The binder covered a surface of MsgA, a DinI-like protein from Vibrio tapetis, where β-strands and nearby loops lie beside a helix, mixing hydrophobic side chains with polar and charged ones.

Target sequence: MRVEMMVQKDKLPKNGLSLITVELEKRLHGIFPDAKVRVRAGTSNRLDIYAHKDKKTLANNIVEQAFNEADEWLFSES

Starting nanobody (VHH): EVQLVESGGGVVQPGGSLRLSCAASGFHFEFHSMSWVRQAPGKGPEWVSAISMFGNLTYYADSVKGRFTISRDNSKNTLYLQMNSLRPEDTALYYCAKDKGVASRGNYKISSQGTLVTVSS

In silico complex, binder last:
């Protein structure tokens, strides 16, 4: 499984790309231990998941849930 | 502070259309899934629609499928609901909210005034 993501950099905290990579790999490795996450800066938010159809749905849900909780791991204070 | 300001409501005849807007501030709008929720007179809140932070996944209650379209513009921190083929039963106060996933869609904290949609002949 490969997860390719573009994120608007001007909205990210310091080290935001690394924080996203670590958090998504942590959550995905619980079910997909060989998942590779690449996150790059861009002008828009984009998500592409390269996997078998049944696995794409579950992986999309994992990513959405991570960002629903982003105040806890991406925008946490100090 | 989180602020959500809805607009675009009004009075329309059955079969008519309205486009609702929700201006968001005080949080990272572009990293949150968003929902529209409505409350009819004398009833509890009813979830209407949701859209993912990437804009590629949209969800609708059965009562509005095929008639309503949710969208977002992250550059403007704005959420939209295009409502077509409106019916009297769509009459409600419409709110936007942060969507916390399917499990939370029945239990929203409403922290805004909403925009009133009235569908009557």
């Amino acid at each position: 499984m490969r997860v390719e993501m573009m994120v608007q950099k001007d909205k990210l905290p310091k080290n935001g790309l690394s924080l996203i990579t670590v958090e998504l790999e942590k959550r995905l490795h619980g079910i997909f231990p060989d998942a590779k996450v690449r996150v790059r800066a861009g002008t828009s938010n984009r998500l592409d998941i390269y996997a078998h159809k049944d696995k794409k749905t579950l992986a999309n849900n994992i990513v959405e849930q991570a960002f629903n909780e982003a105040d806890e791991w991406l925008f946490s204070e100090s | 502070e989180v602020q959500l300001v809805e607009s675009g409501g009004g009075v329309v005849q059955p079969g008519g259309s309205l486009r609702l807007s929700c201006a968001a501030s005080g949080f990272h709008f572009e990293f949150h899934s968003m929902s529209w929720v409505r409350q009819a007179p004398g009833k509890g809140p009813e979830w209407v629609s949701a859209i993912s932070m990437f804009g590629n996944l949209t969800y609708y209650a059965d009562s509005v499928k095929g008639r309503f379209t949710i969208s977002r513009d992250n550059s403007k921190n704005t959420l939209y609901l295009q409502m077509n083929s409106l019916r009297p039963e769509d009459t409600a106060l419409y709110y936007c909210a942060k969507d916390k996933g399917v499990a939370s869609r029945g239990n929203y904290k409403i922290s805004s005034q909403g925009t009133l949609v009235t569908v009557s002949s």

Every structure and outcome here reflects how a prediction model saw the interface, and none was measured in a lab. Residues are numbered sequentially along each chain, without an antibody numbering scheme.

## Candidate 1

The binder received glycine in place of Ala103 and glutamate in place of Lys109, neither of which had steady target contact. By the score, little changed, and the starting design was kept. The new residues also made no lasting contact.

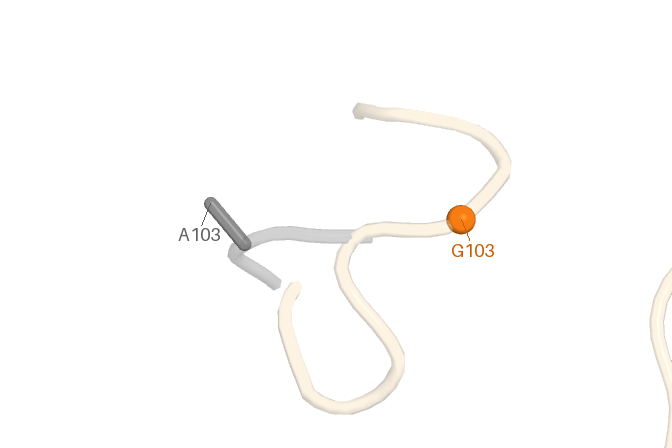
Glycine in place of Ala103, old side chain gray and new orange, with no target residue (blue in other close-ups) near enough to draw. Throughout, dashed lines are the polar contacts of just the one model drawn; the text counts only contacts that most of the models share.

## Candidate 2

Histidine went in place of Phe31 and tyrosine in place of Phe54. Phe31 had rested against target Val7, Lys11, Leu12, Phe67 and Phe75, and Phe54 against target Met5, Asn45, Arg46, Leu47 and Val63. The model found binding about equally likely, so neither was adopted. Both new rings kept some contacts, and binder Met53 gained a backbone hydrogen bond to target Glu64, perhaps offsetting the losses.

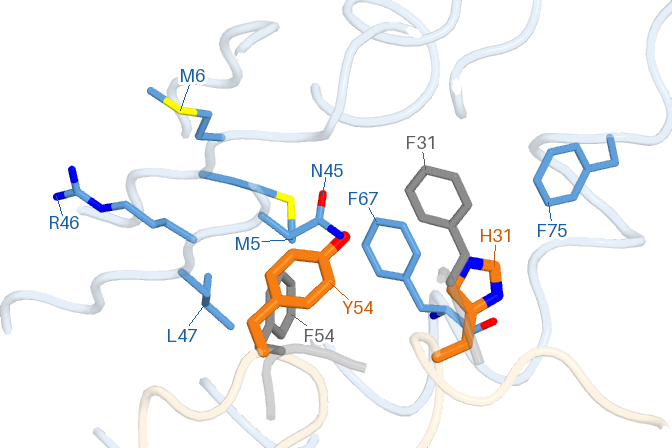
Histidine in place of Phe31 and tyrosine in place of Phe54, with target Met5, Arg46, Phe67 and Phe75.

## Candidate 3

This candidate had aspartate in place of Glu30 and isoleucine in place of Leu57. Glu30 had touched target Lys11 and made a backbone hydrogen bond to target Asn45; Leu57 had met target Asn60. The score was about level, and the start remained. Both new residues only grazed the target, suggesting that the old contacts contributed little here.

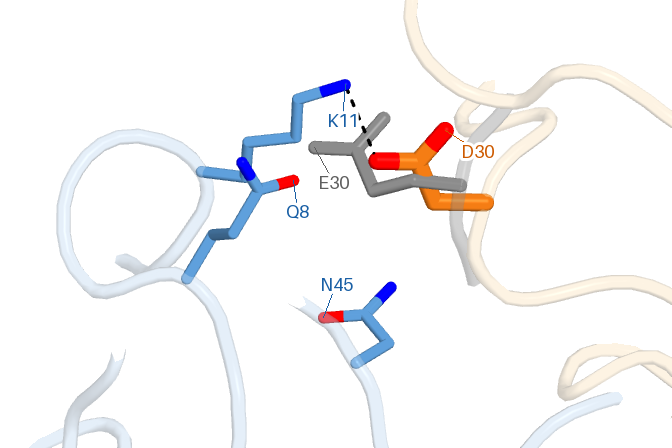
Aspartate in place of Glu30, near target Gln8, Lys11 and Asn45.

## Candidate 4

Next came glutamate in place of Gly55, which had no steady contact, and valine in place of Leu57, which lay against target Asn60. The result was superior by the score and became the best design so far.

Glu55 formed a backbone-to-backbone hydrogen bond with target Asn45, while Val57 only brushed the surface. Binder Phe54 also reached target Phe67, and binder Tyr59 hydrogen-bonded to target Glu64. Replacing a flexible glycine may have steadied the loop beside the target strand, though the two replacements were not separated here.

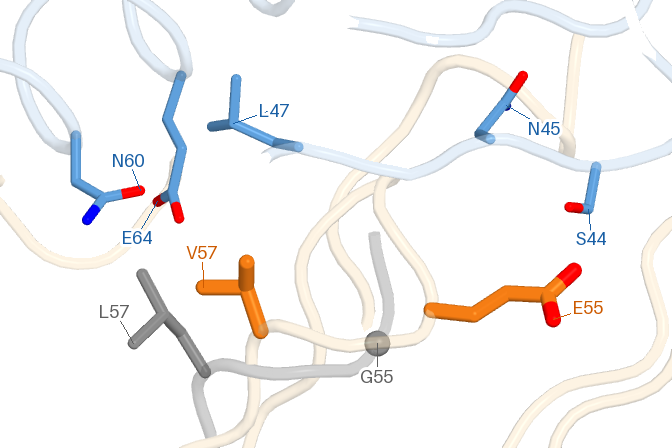
Glutamate in place of Gly55 and valine in place of Leu57, with target Ser44, Asn45, Asn60 and Glu64.

## Candidate 5

Serine was tried in place of Asn56, with tyrosine in place of Ser104. Asn56 had leaned on target Arg46 and hydrogen-bonded to the backbone of target Leu47; Ser104 had no regular partner. By the model, binding was about as likely as before, and neither was kept. Ser56 lost its hold, but Tyr104 met target Gln65, and binder His32 and Ser33 reached the same helix. Gains there may have balanced losses along the strand.

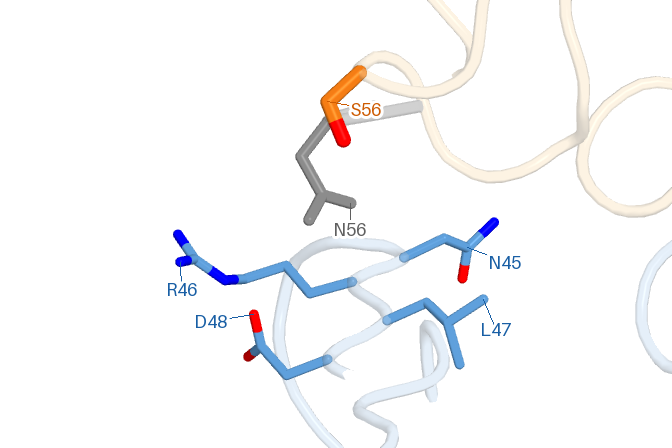
Serine in place of Asn56, beside target Arg46, Leu47 and Asp48.

## Candidate 6

The replacements were arginine in place of His28, which touched target Phe75, and tyrosine in place of Phe31, which sat among target Val7, Lys11, Leu12, Phe67 and Phe75. This candidate was far more likely to bind, by the model, and both were carried forward.

Arg28 kept the Phe75 contact and added a salt bridge to target Asp71, plausibly because its long chain can lie against a ring while delivering a positive charge. Tyr31 contacted target Phe67, Leu74 and Phe75 and hydrogen-bonded to the backbone of target Lys11. Binder Glu55 also gained a salt bridge to target Arg46. This comparison alone could not divide the credit.

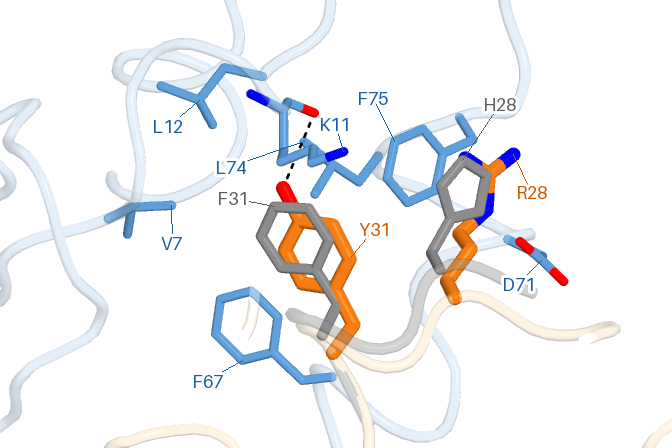
Arginine in place of His28 and tyrosine in place of Phe31, with target Lys11, Asp71 and Phe75.

## Candidate 7

Glycine went in place of Glu55, and threonine in place of the noncontacting Ser104. Glu55 had bonded to target Ser44, Asn45 and Arg46. The pair proved far inferior by the score. Neither new residue held the target, the binder shifted, and its Glu30 and Met53 lost their backbone hydrogen bonds to target Asn45. A loop loosened by glycine seemed the likelier cause.

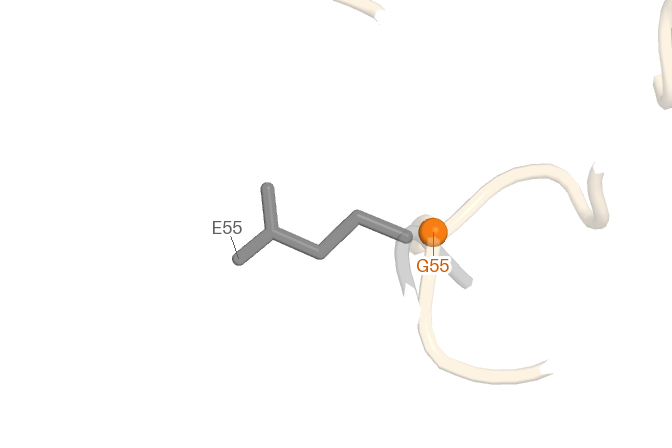
Glycine in place of Glu55, with the old binder overlaid on the new pose and no target residue close enough to draw.

## Candidate 8

Here the binder carried arginine in place of Tyr31 and isoleucine in place of Phe54. Both rings had touched target Phe67, with Tyr31 extending to target Phe75 and Phe54 to target Met5 and Leu47. Binding became far less likely, by the model, which could not place the binder reliably. Losing both rings may have removed too much packing, but there were no dependable contacts to confirm that.

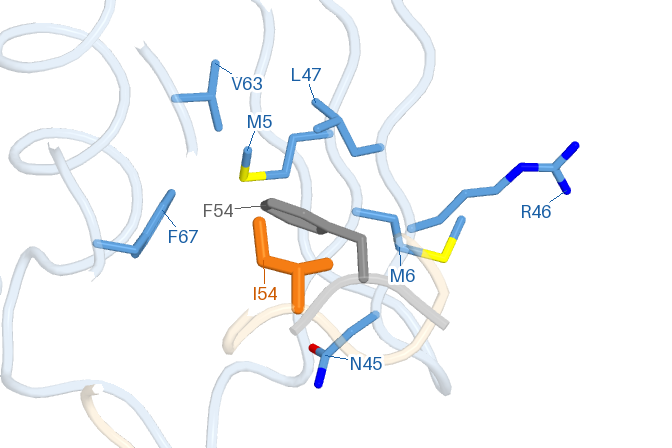
Isoleucine in place of Phe54, with target Met5, Leu47, Val63 and Phe67.

## Candidate 9

Tyrosine in place of Glu30 accompanied leucine in place of Phe54. Glu30 had contacted target Lys11 and Asn45, while Phe54 spanned the target's strands and helix. By the score, this was far inferior. Tyr30 lay against target Gln8 and Lys11, but Leu54 retained only target Leu47, and binder Glu55 and Asn56 lost interactions with the strand. Leucine probably filled the site less well than a broad ring, though Tyr30 may have contributed.

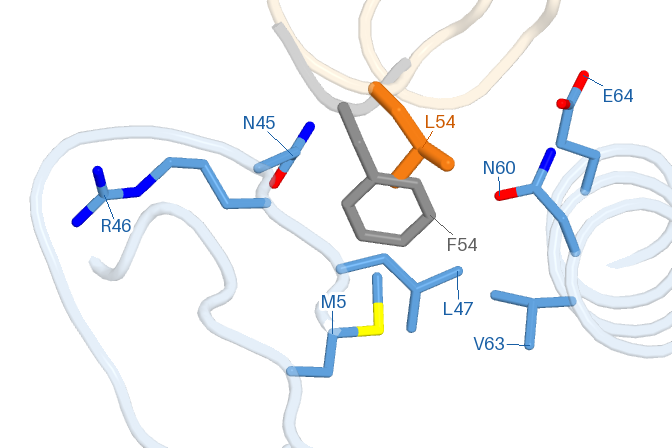
Leucine in place of Phe54, with target Met5, Arg46, Leu47 and Val63.

## Candidate 10

This candidate put phenylalanine in place of Tyr31 and threonine in place of Ser104. Tyr31 had combined hydrophobic packing with a bond to the backbone of target Lys11; Ser104 had no steady contact. The score hardly moved, leaving the best design so far unchanged. Phe31 settled against target Val7, Leu12 and Phe75, and Thr104 stayed free. The tyrosine hydroxyl thus looked dispensable, pointing indirectly to Arg28 for the gain in candidate 6.

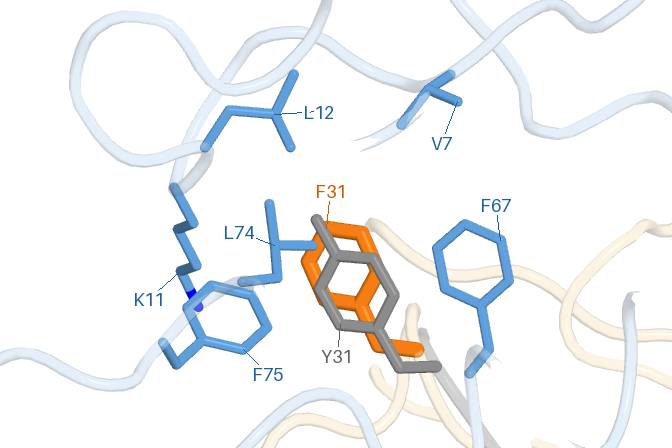
Phenylalanine in place of Tyr31, among target Val7, Leu12 and Phe75.

## Candidate 11

Aspartate went in place of Glu30 and glycine in place of Glu55. Both glutamates had made backbone hydrogen bonds to target Asn45. The model rated binding far less likely and gave no trustworthy arrangement. Since Asp30 had been tolerated in candidate 3, glycine was the stronger suspect.

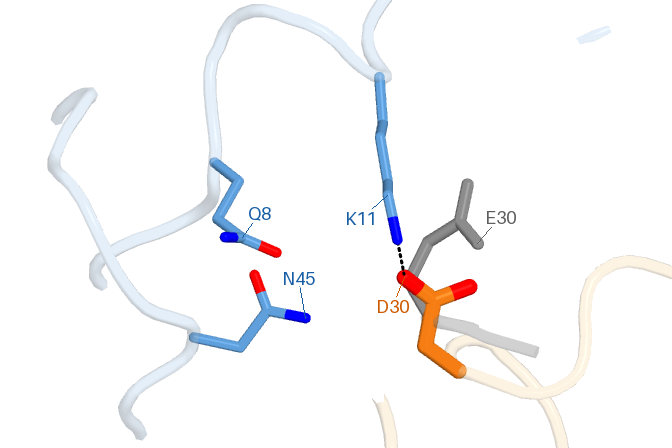
Aspartate in place of Glu30, with target Gln8, Lys11 and Asn45.

## Candidate 12

Methionine was introduced in place of Phe54, and leucine in place of Lys100. Phe54 had reached from target Met5 to Val63 and Phe67, and Lys100 had a backbone hydrogen bond to target Asn68. The candidate was far inferior by the score.

Leu100 kept that bond, and Met54 kept the ring's partners except target Val63, while binder Met53 lost its hold on target Asn45. These modest changes did not fully explain the drop; a flexible chain may have supported the loop less well than a rigid ring.

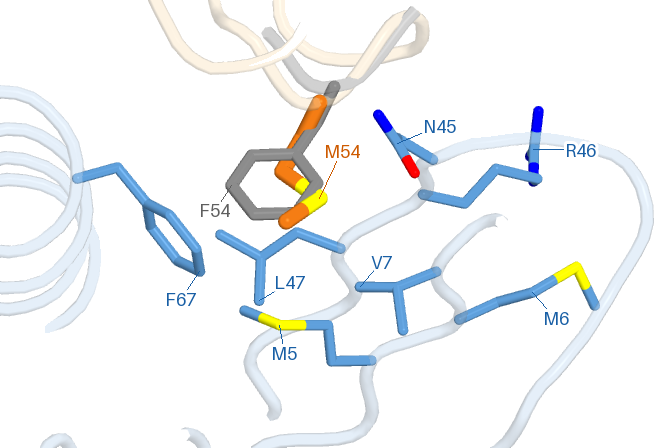
Methionine in place of Phe54, with target Met5, Asn45, Leu47 and Phe67.

## Candidate 13

The binder took lysine in place of Tyr31 and threonine in place of Ser33. Tyr31 had contacted target Lys11, Phe67, Leu74 and Phe75, and Ser33 had hydrogen-bonded to target Glu64. It was less likely to bind, by the model. Thr33 preserved the bond, but Lys31 touched only target Phe75, and binder Glu30 and Met53 lost their bonds to target Asn45. A charged chain probably covered this hydrophobic patch poorly.

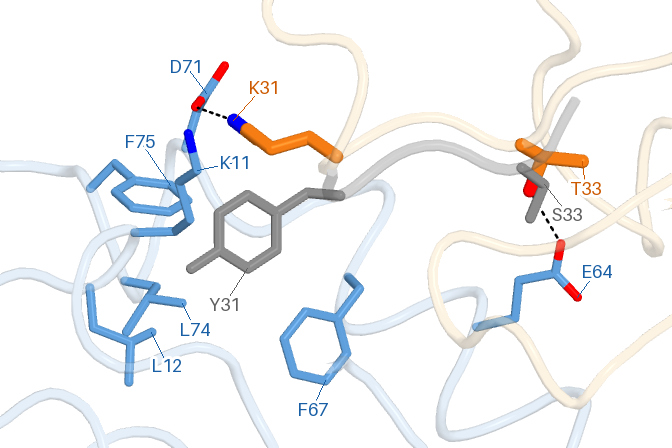
Lysine in place of Tyr31 and threonine in place of Ser33, with target Glu64, Phe67 and Phe75.

## Candidate 14

Valine in place of Phe54 came with leucine in place of Glu55. The old pair had packed around target Met5 and Leu47 and bonded to target Ser44, Asn45 and Arg46. The score marked this as far inferior, and the binder's placement was uncertain. Valine was plausibly too small and leucine lacked a polar tip, but their effects could not be separated.

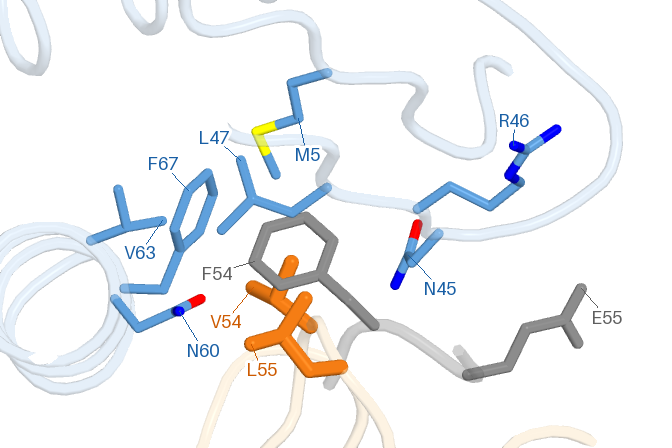
Valine in place of Phe54 and leucine in place of Glu55, with target Met5, Asn45, Arg46 and Leu47.

## Candidate 15

Phenylalanine stood in place of Tyr31, which bonded to target Lys11 beside the hydrophobic patch, and isoleucine in place of Val57, which grazed target Leu47 and Asn60. Modelled binding was about equally likely, and neither was retained. Phe31 covered the patch and Ile57 rested on target Leu47. Binder Glu55 lost its salt bridge to target Arg46, suggesting that this charge pair was not essential.

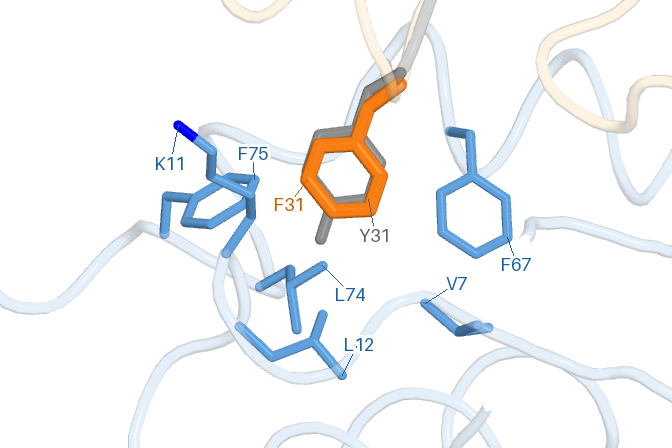
Phenylalanine in place of Tyr31, with target Val7, Lys11, Phe67 and Phe75.

## Candidate 16

Aspartate went in place of Tyr31, the ring against target Phe67, Leu74 and Phe75, and glutamate in place of Val102, which touched target Glu64 and made a backbone hydrogen bond to it. The outcome was inferior by the score. Asp31 had no lasting contact, and Glu102 bonded to target Asn61 instead. A short acid probably suited the hydrophobic patch poorly, and target Glu64 may have repelled the new glutamate.

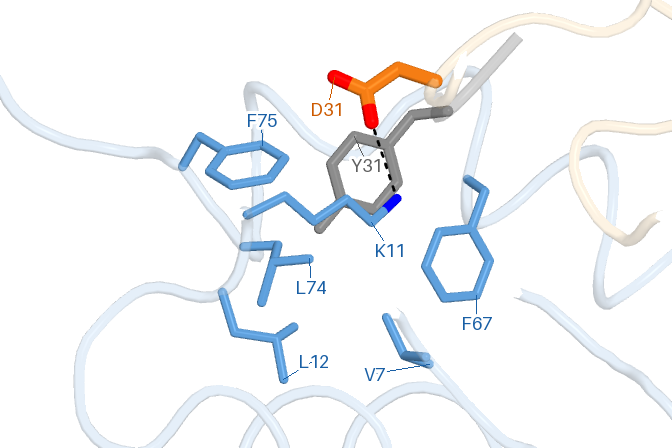
Aspartate in place of Tyr31, with target Phe67, Leu74 and Phe75.

## Candidate 17

This candidate combined glycine in place of Glu55, the partner of target Ser44, Asn45 and Arg46, with alanine in place of Thr58, which had no steady partner. By the model it was far less likely to bind, and no reliable placement emerged. Every return to Gly55 had brought a large drop despite different companion replacements, which implicated the glycine.

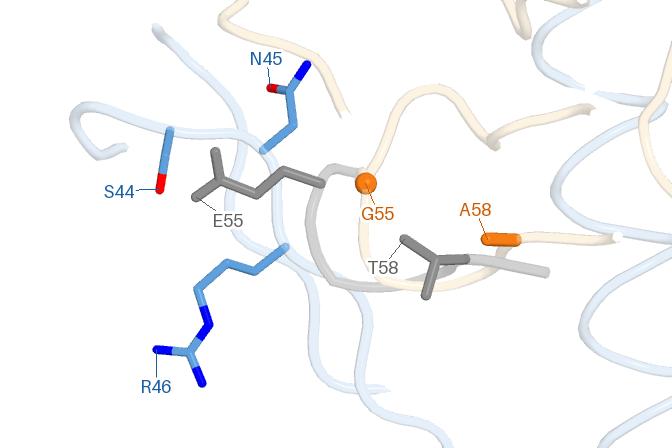
Glycine in place of Glu55 and alanine in place of Thr58, with target Ser44, Asn45 and Arg46.

## Candidate 18

Serine was put in place of Glu30 and leucine in place of Gly101. Glu30 had contacted target Lys11 and Asn45, while Gly101 only skimmed target Glu64. The candidate was superior by the score, and both replacements were kept.

Ser30 retained the backbone hydrogen bond to target Asn45, and Leu101 packed against target Glu64. Binder Tyr59 gained hydrogen bonds to target Asn60 and Glu64, while binder Ser33 lost its bond to the latter. Fuller coverage of the helix may explain the gain, though neither replacement was tested alone.

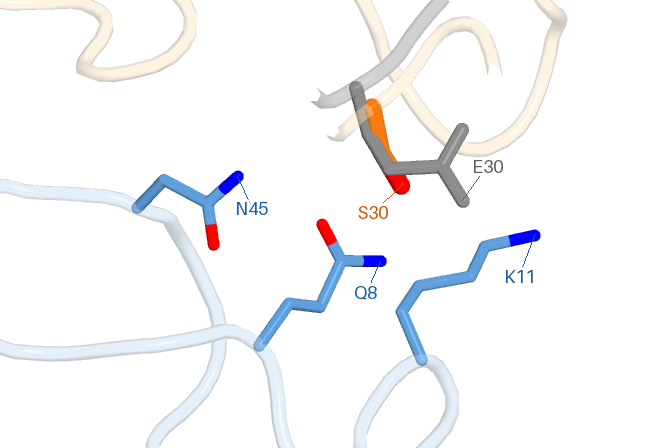
Serine in place of Glu30, with target Gln8, Lys11 and Asn45.

## The resulting design

Candidate 18 was the best overall, far superior to the start by the score and with a confidently predicted interface. It carried Arg28, Ser30, Tyr31, Glu55, Val57 and Leu101.

Final sequence: EVQLVESGGGVVQPGGSLRLSCAASGFRFSYHSMSWVRQAPGKGPEWVSAISMFENVTYYADSVKGRFTISRDNSKNTLYLQMNSLRPEDTALYYCAKDKLVASRGNYKISSQGTLVTVSS

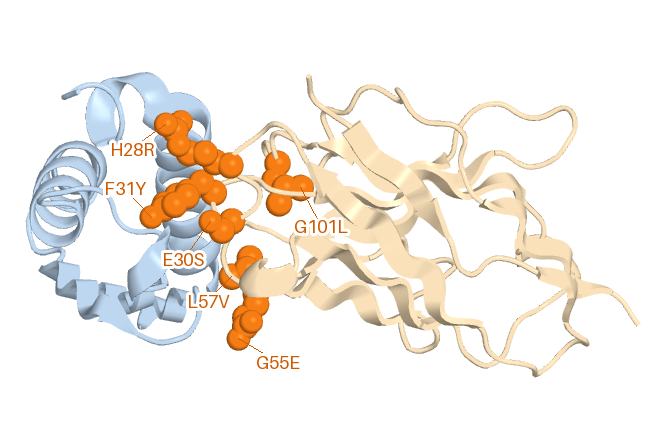
The whole final complex, target pale blue and binder pale orange, with side chains that differ from the start as orange spheres.

Because replacements came in pairs, preferences at single positions remained inferences. The predictions favored aromatic rings at binder positions 31 and 54: tyrosine or phenylalanine at 31 against target Phe67 and Phe75, and phenylalanine at 54 between target Met5, Leu47 and the helix. Histidine at 31 with tyrosine at 54 was tolerated in the starting design.

Around those rings, the predictions favored glutamate at 55 bonding to target Ser44 and Asn45, arginine at 28 beside target Asp71, and serine at 30 together with leucine at 101. Binder positions 57 and 104 appeared permissive. The changes to avoid, by the model, were glycine at 55, charged side chains at 31 and nonaromatic side chains at 54, even hydrophobic ones.